Editing an antibody against a DUF2442 protein

The surface this antibody covers combines acidic side chains on a strand with aromatic and nonpolar ones on nearby loops and helices. It belongs to a DUF2442 domain-containing protein from Chloroflexota.

Target sequence: MSTSSDNGQVTPQATGVRIAGNLLRIGLNDGRELKVWIDQAPWLKWLSGATPDQQERWSIEPQGFAVYWEDLDDGVEISHLLEMASANNATIELSLPPPGGGAEYERHVSS

Starting antibody Fv: VH: QVQLVQSGAEVRKPGASVKVSCKASGDFYTNSAISWVRQAPGQGLEWMGGIYLVYGKANYAQAFQGRVTITANESTSTAYMELSSLRSEDTAIYYCARKQGLKSGFGYWGAGTLVTVSS VL: DIQMTQSPSTLSASIGDRVTITCRASEGISNLLAWYQQKPGKAPKLLIYKASNLESGAPSRFSGSGSGTDFTLTISSLQPDDFATYYCQQYNSLPWTFGGGTKLEIK

Predicted starting complex, target first:
């Protein structure tokens, strides 16, 4: 993946992922969480239309900049999701998770 | 399955601008970018830039920064590349291309658009 | 920018020969390298991605190897359809960059 680092800016990084039903949740290293309703975003049809086994085979790219699905050869970049959340896209929510909820994330780091 | 259809050949004078289109058709549901790659006669391939249709975000090669503008119309699945301040060295075939996945190469290519810059 | 140095620039070979083309990146690109075949008047055609994965529909006589900075495309037994120009390309870091090409000619 082709993201540039910026020495003057800390970019939030993915640290955990959970997908259940039509909801993709991504925990960030700044304590926030991205929620993505994958059945409501046509550009995520490659994911919402995949089998549960395919959906579960994700990994977090180095530096946490993206989540990648090996069987689908596609993914989502954290910076793009944050931009869409800033634009009030209804399919993406950025929030703090409830206390104790973060323990349900899985963490897989790609090499 | 995915097809990239480009606009026809163009002739321009030095100093002018040219705008080439690339329409994606077929089952185009990924968030991959459409890229522009040019090839001057007898020369190699040069990536100019690309744009994500969903996000509208464009990226450019440094060599083209300031002269190339890449835009998109998501509703028509069409990307555009505009090159300004044309020089004779810009005479080339301009391809649009798309990766077939994030960790794959360019599996889908347009047929190319010849742009000729001559006085 | 990551520079891709491809060698040789021109290669003469006979039908049946084993042909090897190399590509060197100016910095590490993991395995995010593709190989393309291009015939005159045609768009490039993807042969290999992720350095070693053969694209669907590409002939099995093509293979790729390498990681990091040094990569190789091999044609195990050259066929008449293989006379073309070959390009490597990195897609590890923007801007995407191509090697200078190798023109494979009949000897």

All structures and outcomes here are computed from models of the complex, and none is measured. Numbering runs sequentially along each chain, and antibody residues are marked VH or VL.

The starting design is our first running best. Its third VH loop meets target E61, Y68, D73 and D74, its second lies against target W43, H80 and M84, and its first reaches target W43, K45 and G75.

Step 1. Does G to Y at VH position 101 compromise recognition of the target?

Result: Yes, predicted recognition is severely compromised. The glycine only grazes target D73, and with tyrosine the antibody cannot be placed reliably. The loop may need glycine's small size or flexibility.

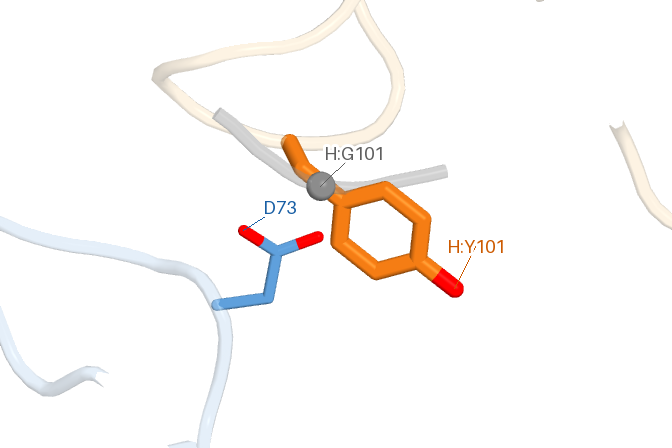
G to Y at VH position 101 near target D73, with the old side chain gray, the new one orange and the target blue. These views use one predicted model apiece and draw its polar contacts as dashes; only those that persist from model to model count as bonds in the text.

Step 2. Is binding enhanced by V to Y at VH position 54 together with L to F at VH position 102?

Result: Yes, predicted binding is enhanced. VH Y54 keeps valine's contact with target W43, adds M84 and hydrogen-bonds to H80. VH F102 extends leucine's packing on target Y68 and D74 to G75 and E77. Both rings plausibly cover the surface better, though neither can be credited alone. The pair joins the running best.

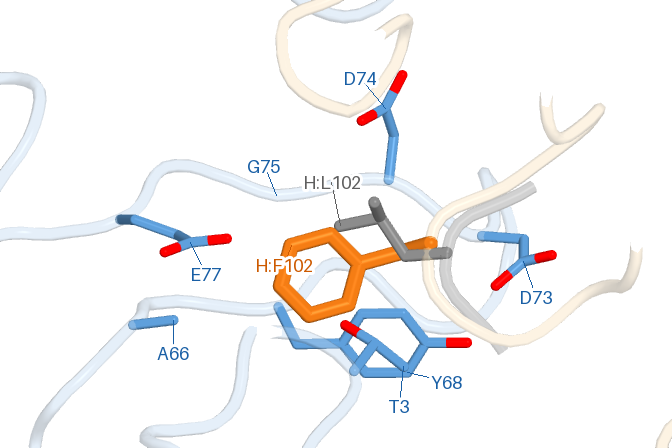
L to F at VH position 102, with target Y68, D73, D74, G75 and E77.

Step 3. Would N to T at VL position 53 help or hurt the interaction?

Result: Neither, really, in the prediction. Neither side chain makes lasting contact with the target, and the asparagine stays.

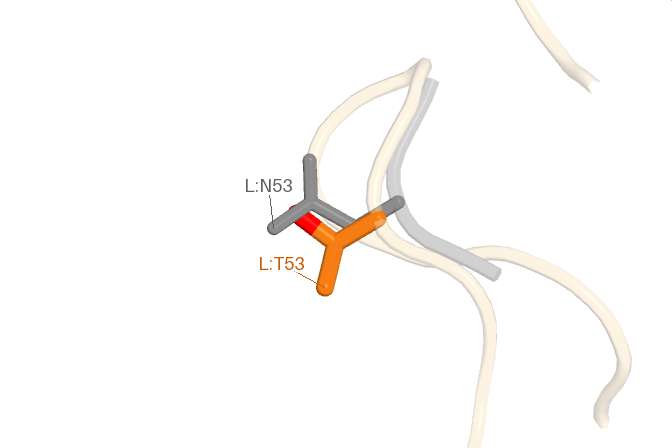
N to T at VL position 53, with no target residue close enough to draw.

Step 4. Do Y to Q at VH position 55 and Y to F at VL position 91 compromise recognition?

Result: Yes, modelled recognition falls sharply. VH Y55 lies against target H80, E83 and M84 and hydrogen-bonds to H80. Glutamine bonds to target N89 instead, and the antibody shifts. VL position 91 has no stable contact either way, so lost VH packing is the likelier cause.

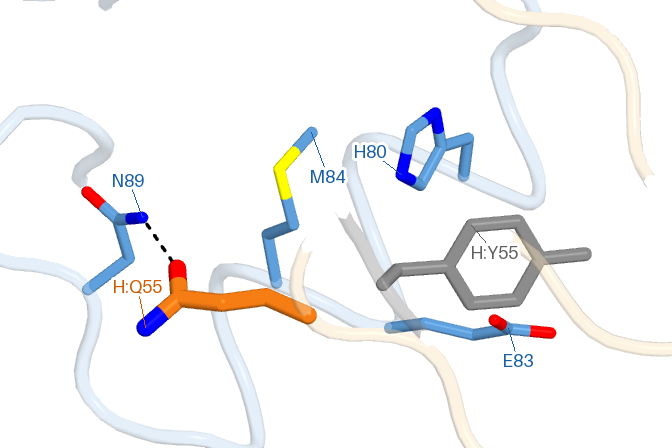
Y to Q at VH position 55, with target H80, E83, M84 and N89.

Step 5. Is binding enhanced by G to S at VH position 101 with F to L at VH position 102?

Result: No, predicted binding is greatly diminished. No dependable arrangement replaces the one that holds VH F102 against target Y68 and D74. Leucine is tolerated in the starting design, which casts suspicion on the serine, small as it is.

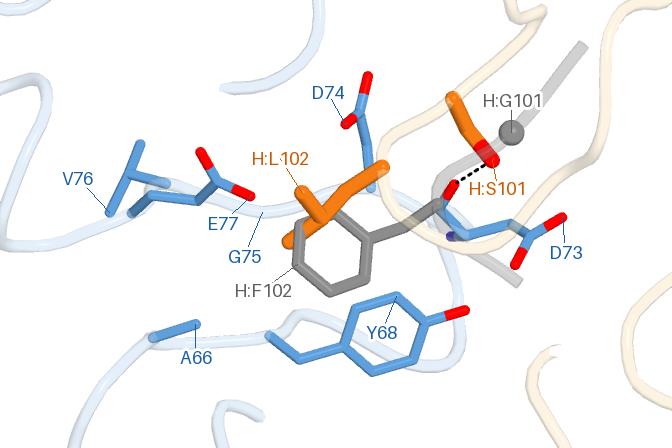
G to S at VH position 101 and F to L at 102, with target Y68, D73 and D74.

Step 6. Would K to F at VH position 103 help or hurt?

Result: Hurt, and badly, by prediction. The lysine forms a salt bridge with target E61, rests on M1 and Y68, and bonds through its backbone to D73. With phenylalanine the antibody's placement is uncertain, perhaps because a neutral ring cannot replace the charge pair.

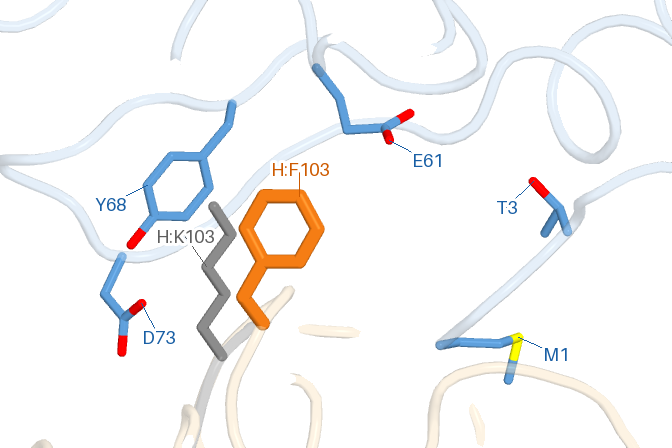
K to F at VH position 103, with target M1, E61, Y68 and D73.

Step 7. Does G to R at VH position 101 compromise recognition?

Result: Yes, computed recognition is compromised. Arginine turns glycine's faint contact with target D73 into a salt bridge, but the antibody shifts and VH K103 and S104 lose their hydrogen bonds to that aspartate. The attractive charge pair apparently costs more than it brings.

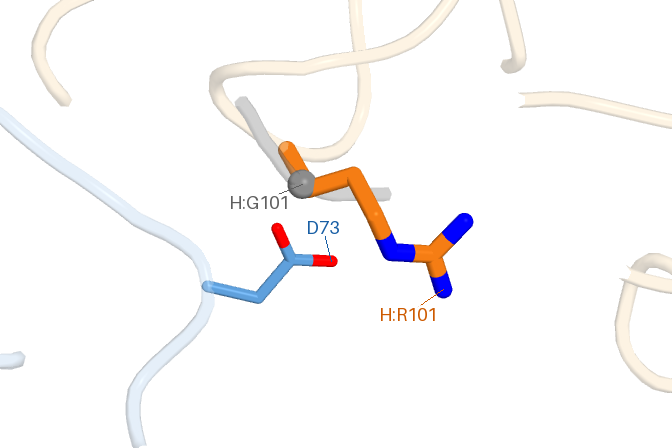
G to R at VH position 101, with target D73.

Step 8. Is binding enhanced by N to K at VH position 31 with K to I at VL position 50?

Result: No, expected binding is diminished. VH K31 presses against target D74, which asparagine only brushes, VL position 50 loses its light touch on target Y68, and the antibody moves. These contacts do not clearly explain the loss.

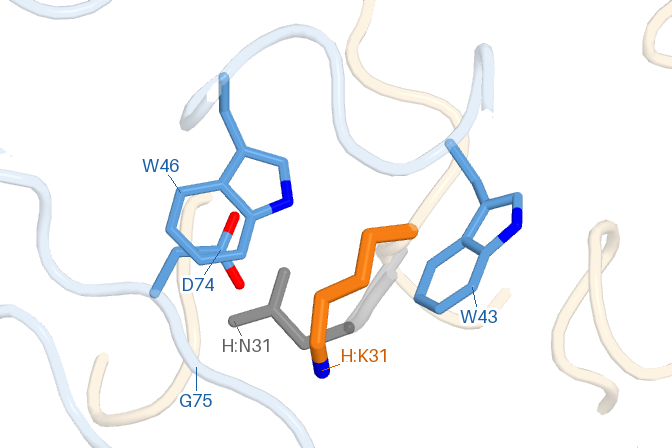
N to K at VH position 31 near target W43, W46 and D74, with the old binder overlaid on the new pose.

Step 9. Would Y to F at VH position 29 with L to P at VL position 94 help or hurt?

Result: Neither, really, as modelled. VH Y29 skims target W43 and W46, phenylalanine skims only W46, and VL position 94 holds no contact. Both sites look peripheral, and the running best remains that of step 2.

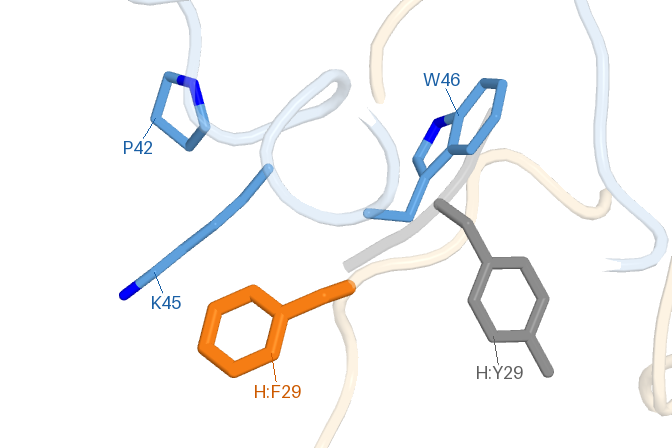
Y to F at VH position 29 near target P42, K45 and W46, with the old binder overlaid on the new pose.

Step 10. Does Y to I at VH position 55 compromise recognition?

Result: No, predicted recognition improves. Isoleucine gives up tyrosine's hydrogen bond to target H80 and its contact with E83, yet still sits against H80 and M84. Compact nonpolar packing seems to matter more here than the polar bond. The edit is carried forward.

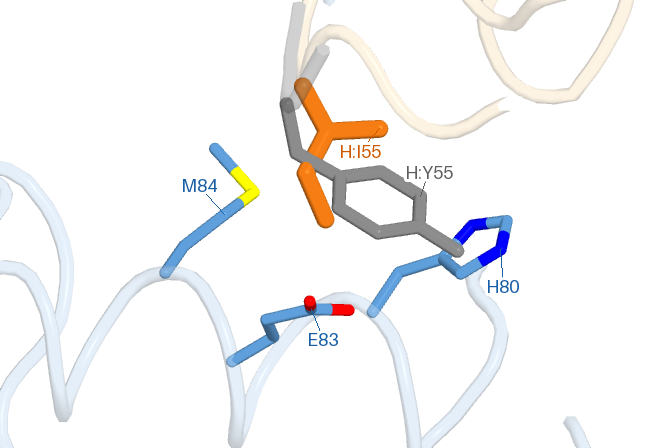
Y to I at VH position 55, with target H80, E83 and M84.

Step 11. Is binding enhanced by Y to E at VH position 54 with I to L at VH position 55?

Result: No, computed binding is much diminished. VH E54 still bonds to target H80 but loses W43, while VH L55 keeps isoleucine's partners and adds target E83. VH F102 also loses a backbone bond to target D73. Trading a ring for a charge beside tryptophan is a plausible cause, though not tested alone.

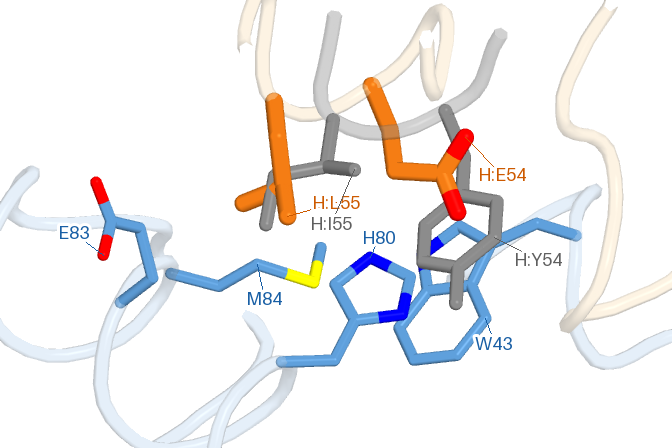
Y to E at VH position 54 and I to L at 55, with target W43, H80, E83 and M84.

Step 12. Would G to Y at VH position 101 help or hurt the present running best?

Result: Hurt, with a large predicted loss. Tyrosine leans on target D73 more than glycine does, but VH F102, K103 and S104 all lose hydrogen bonds to it. As with arginine, added bulk appears to loosen the loop's grip.

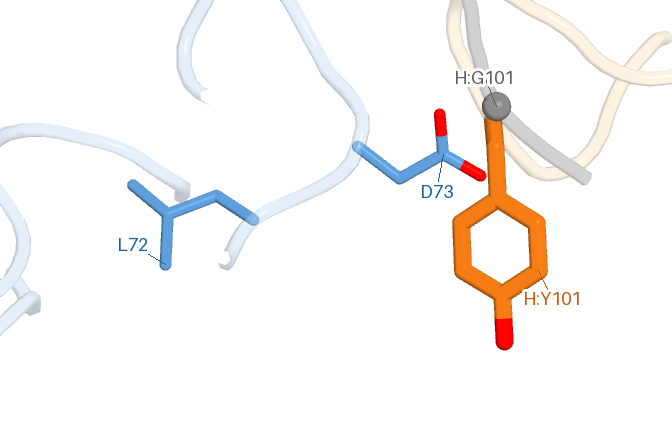
G to Y at VH position 101, with target L72 and D73.

Step 13. Do Y to F at VH position 54 and G to P at VH position 101 compromise recognition?

Result: Yes, predicted recognition suffers greatly. No trustworthy placement emerges. Phenylalanine lacks the hydroxyl for bonding to target H80, and rigid proline may distort the loop beside target D73, but the effects cannot be separated.

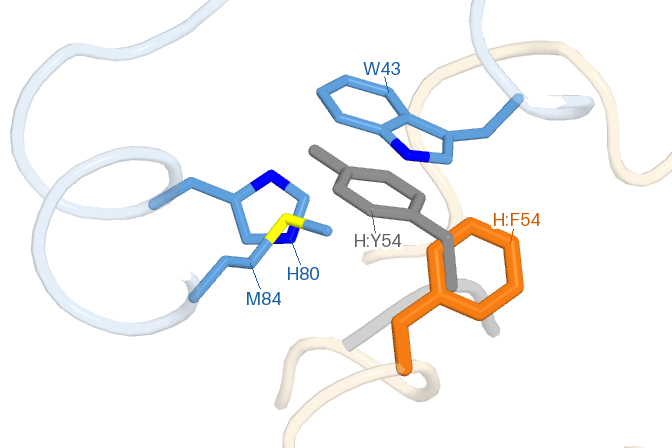
Y to F at VH position 54, with target W43, H80 and M84.

Step 14. Is binding enhanced by Y to F at VH position 54 with S to Y at VH position 104?

Result: No, modelled binding drops steeply. VH F54 keeps its packing but loses the hydrogen bond to target H80. VH Y104 bonds to target D73 as serine does, yet VH F102 and K103 lose backbone bonds to it, which suggests crowding. Either edit could contribute.

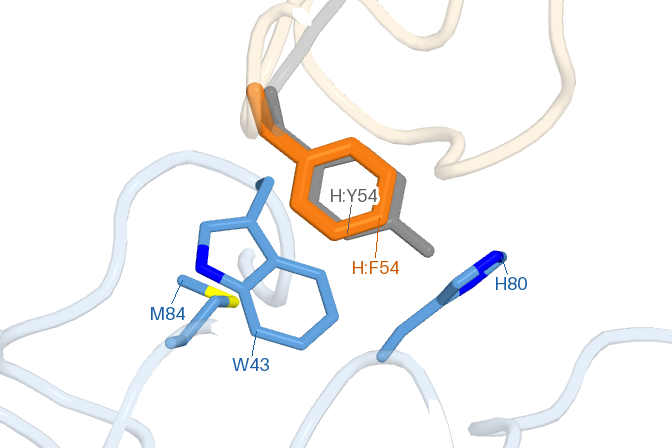
Y to F at VH position 54, with target W43, H80 and M84.

Step 15. Would Y to F at VH position 29 with F to I at VH position 102 help or hurt?

Result: Hurt, the prediction says. VH F102 now spans target E61, F65, A66, Y68, D74, G75 and E77, whereas isoleucine covers only Y68 and D74. VH F29 adds target K45 to W46 and appears harmless in step 9, so the lost ring at VH position 102 is probably responsible.

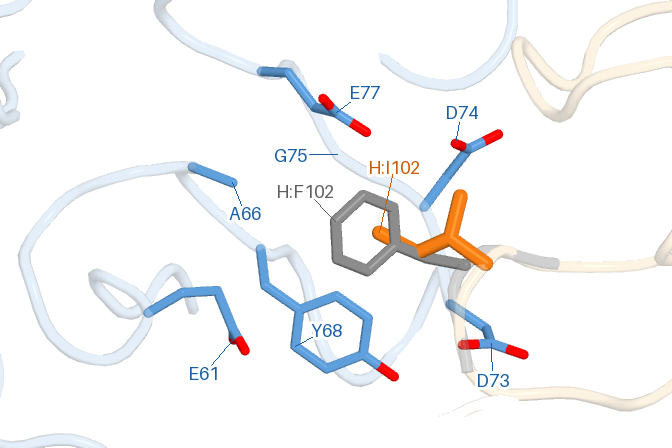
F to I at VH position 102, with target E61, A66, Y68, D74 and E77.

Step 16. Does T to S at VH position 30 compromise recognition?

Result: No, predicted recognition is essentially unaffected. Threonine bonds to target D74 through its backbone and serine through its side chain, so the methyl group seems dispensable. The running best keeps threonine.

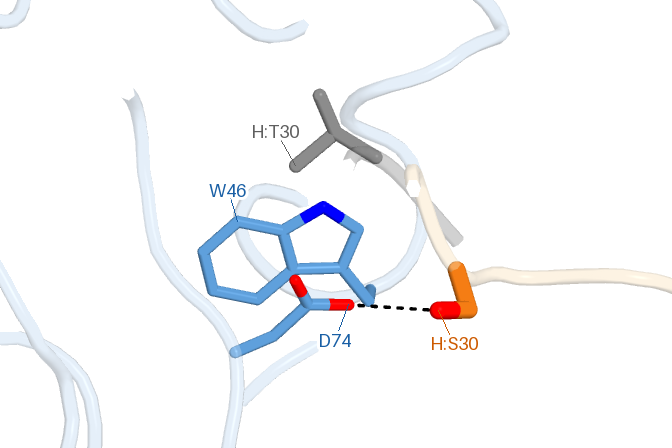
T to S at VH position 30 near target W46 and D74, with the old binder overlaid on the new pose.

Step 17. Is binding enhanced by S to Q at VH position 32 with E to Q at VL position 55?

Result: Yes, predicted binding is enhanced. Where serine has no lasting contact, the longer VH Q32 hydrogen-bonds to target D74. VH N31 gains target W43 and W46 as VH Y29 leaves W46. VL position 55 has no stable contact, though removing a negative charge might suit this acidic site. Both edits are kept, and their shares are unknown.

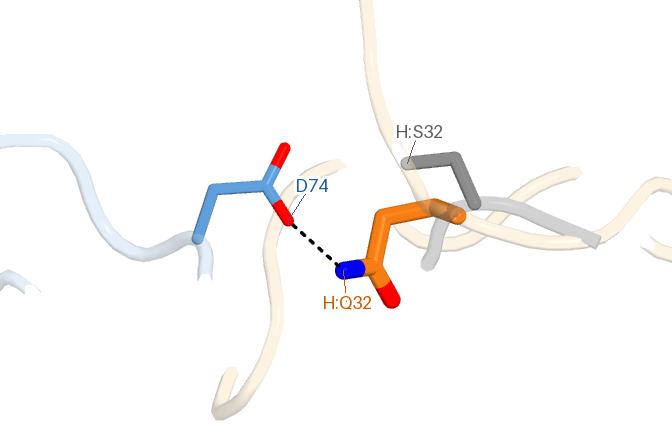
S to Q at VH position 32, with target D74.

This design is the overall best, predicted to bind far better than the start. In VH it carries S to Q at position 32, V to Y at 54, Y to I at 55 and L to F at 102, and in VL, E to Q at position 55.

Final sequence: VH: QVQLVQSGAEVRKPGASVKVSCKASGDFYTNQAISWVRQAPGQGLEWMGGIYLYIGKANYAQAFQGRVTITANESTSTAYMELSSLRSEDTAIYYCARKQGFKSGFGYWGAGTLVTVSS VL: DIQMTQSPSTLSASIGDRVTITCRASEGISNLLAWYQQKPGKAPKLLIYKASNLQSGAPSRFSGSGSGTDFTLTISSLQPDDFATYYCQQYNSLPWTFGGGTKLEIK

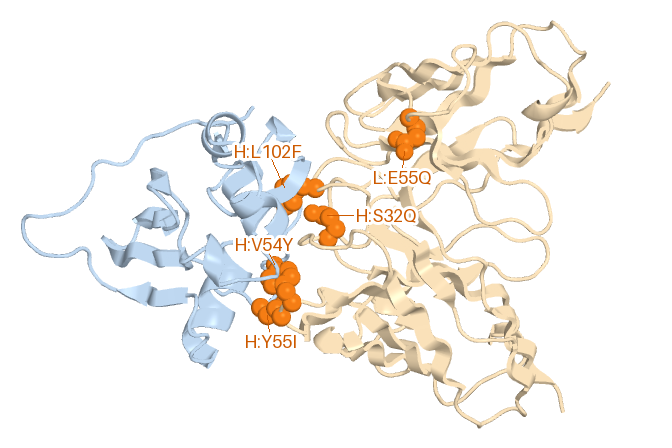
The final complex, with the target pale blue, the binder pale orange and side chains that differ from the start as orange spheres.

So what does this target want? The predictions favor an undisturbed grip on target D73, made by the backbone of VH positions 102 and 103 and a small serine at 104. They favor glycine at VH position 101, an aromatic ring at 102 against target Y68 and its neighbors, and lysine at VH position 103 to pair with target E61.

Around target W43, H80 and M84, they favor tyrosine at VH position 54, which both packs and hydrogen-bonds, beside nonpolar isoleucine at 55. Near target D74 and W46, the favored design offers neutral polar side chains at VH positions 30 to 32. The predictions argue against replacing VH G101 or removing the charge at VH position 103 and, less directly, against bulk at VH position 104, an acid at 54 or glutamine at 55. A new contact, even a salt bridge, looks a poor trade when it displaces the hydrogen bonds around target D73.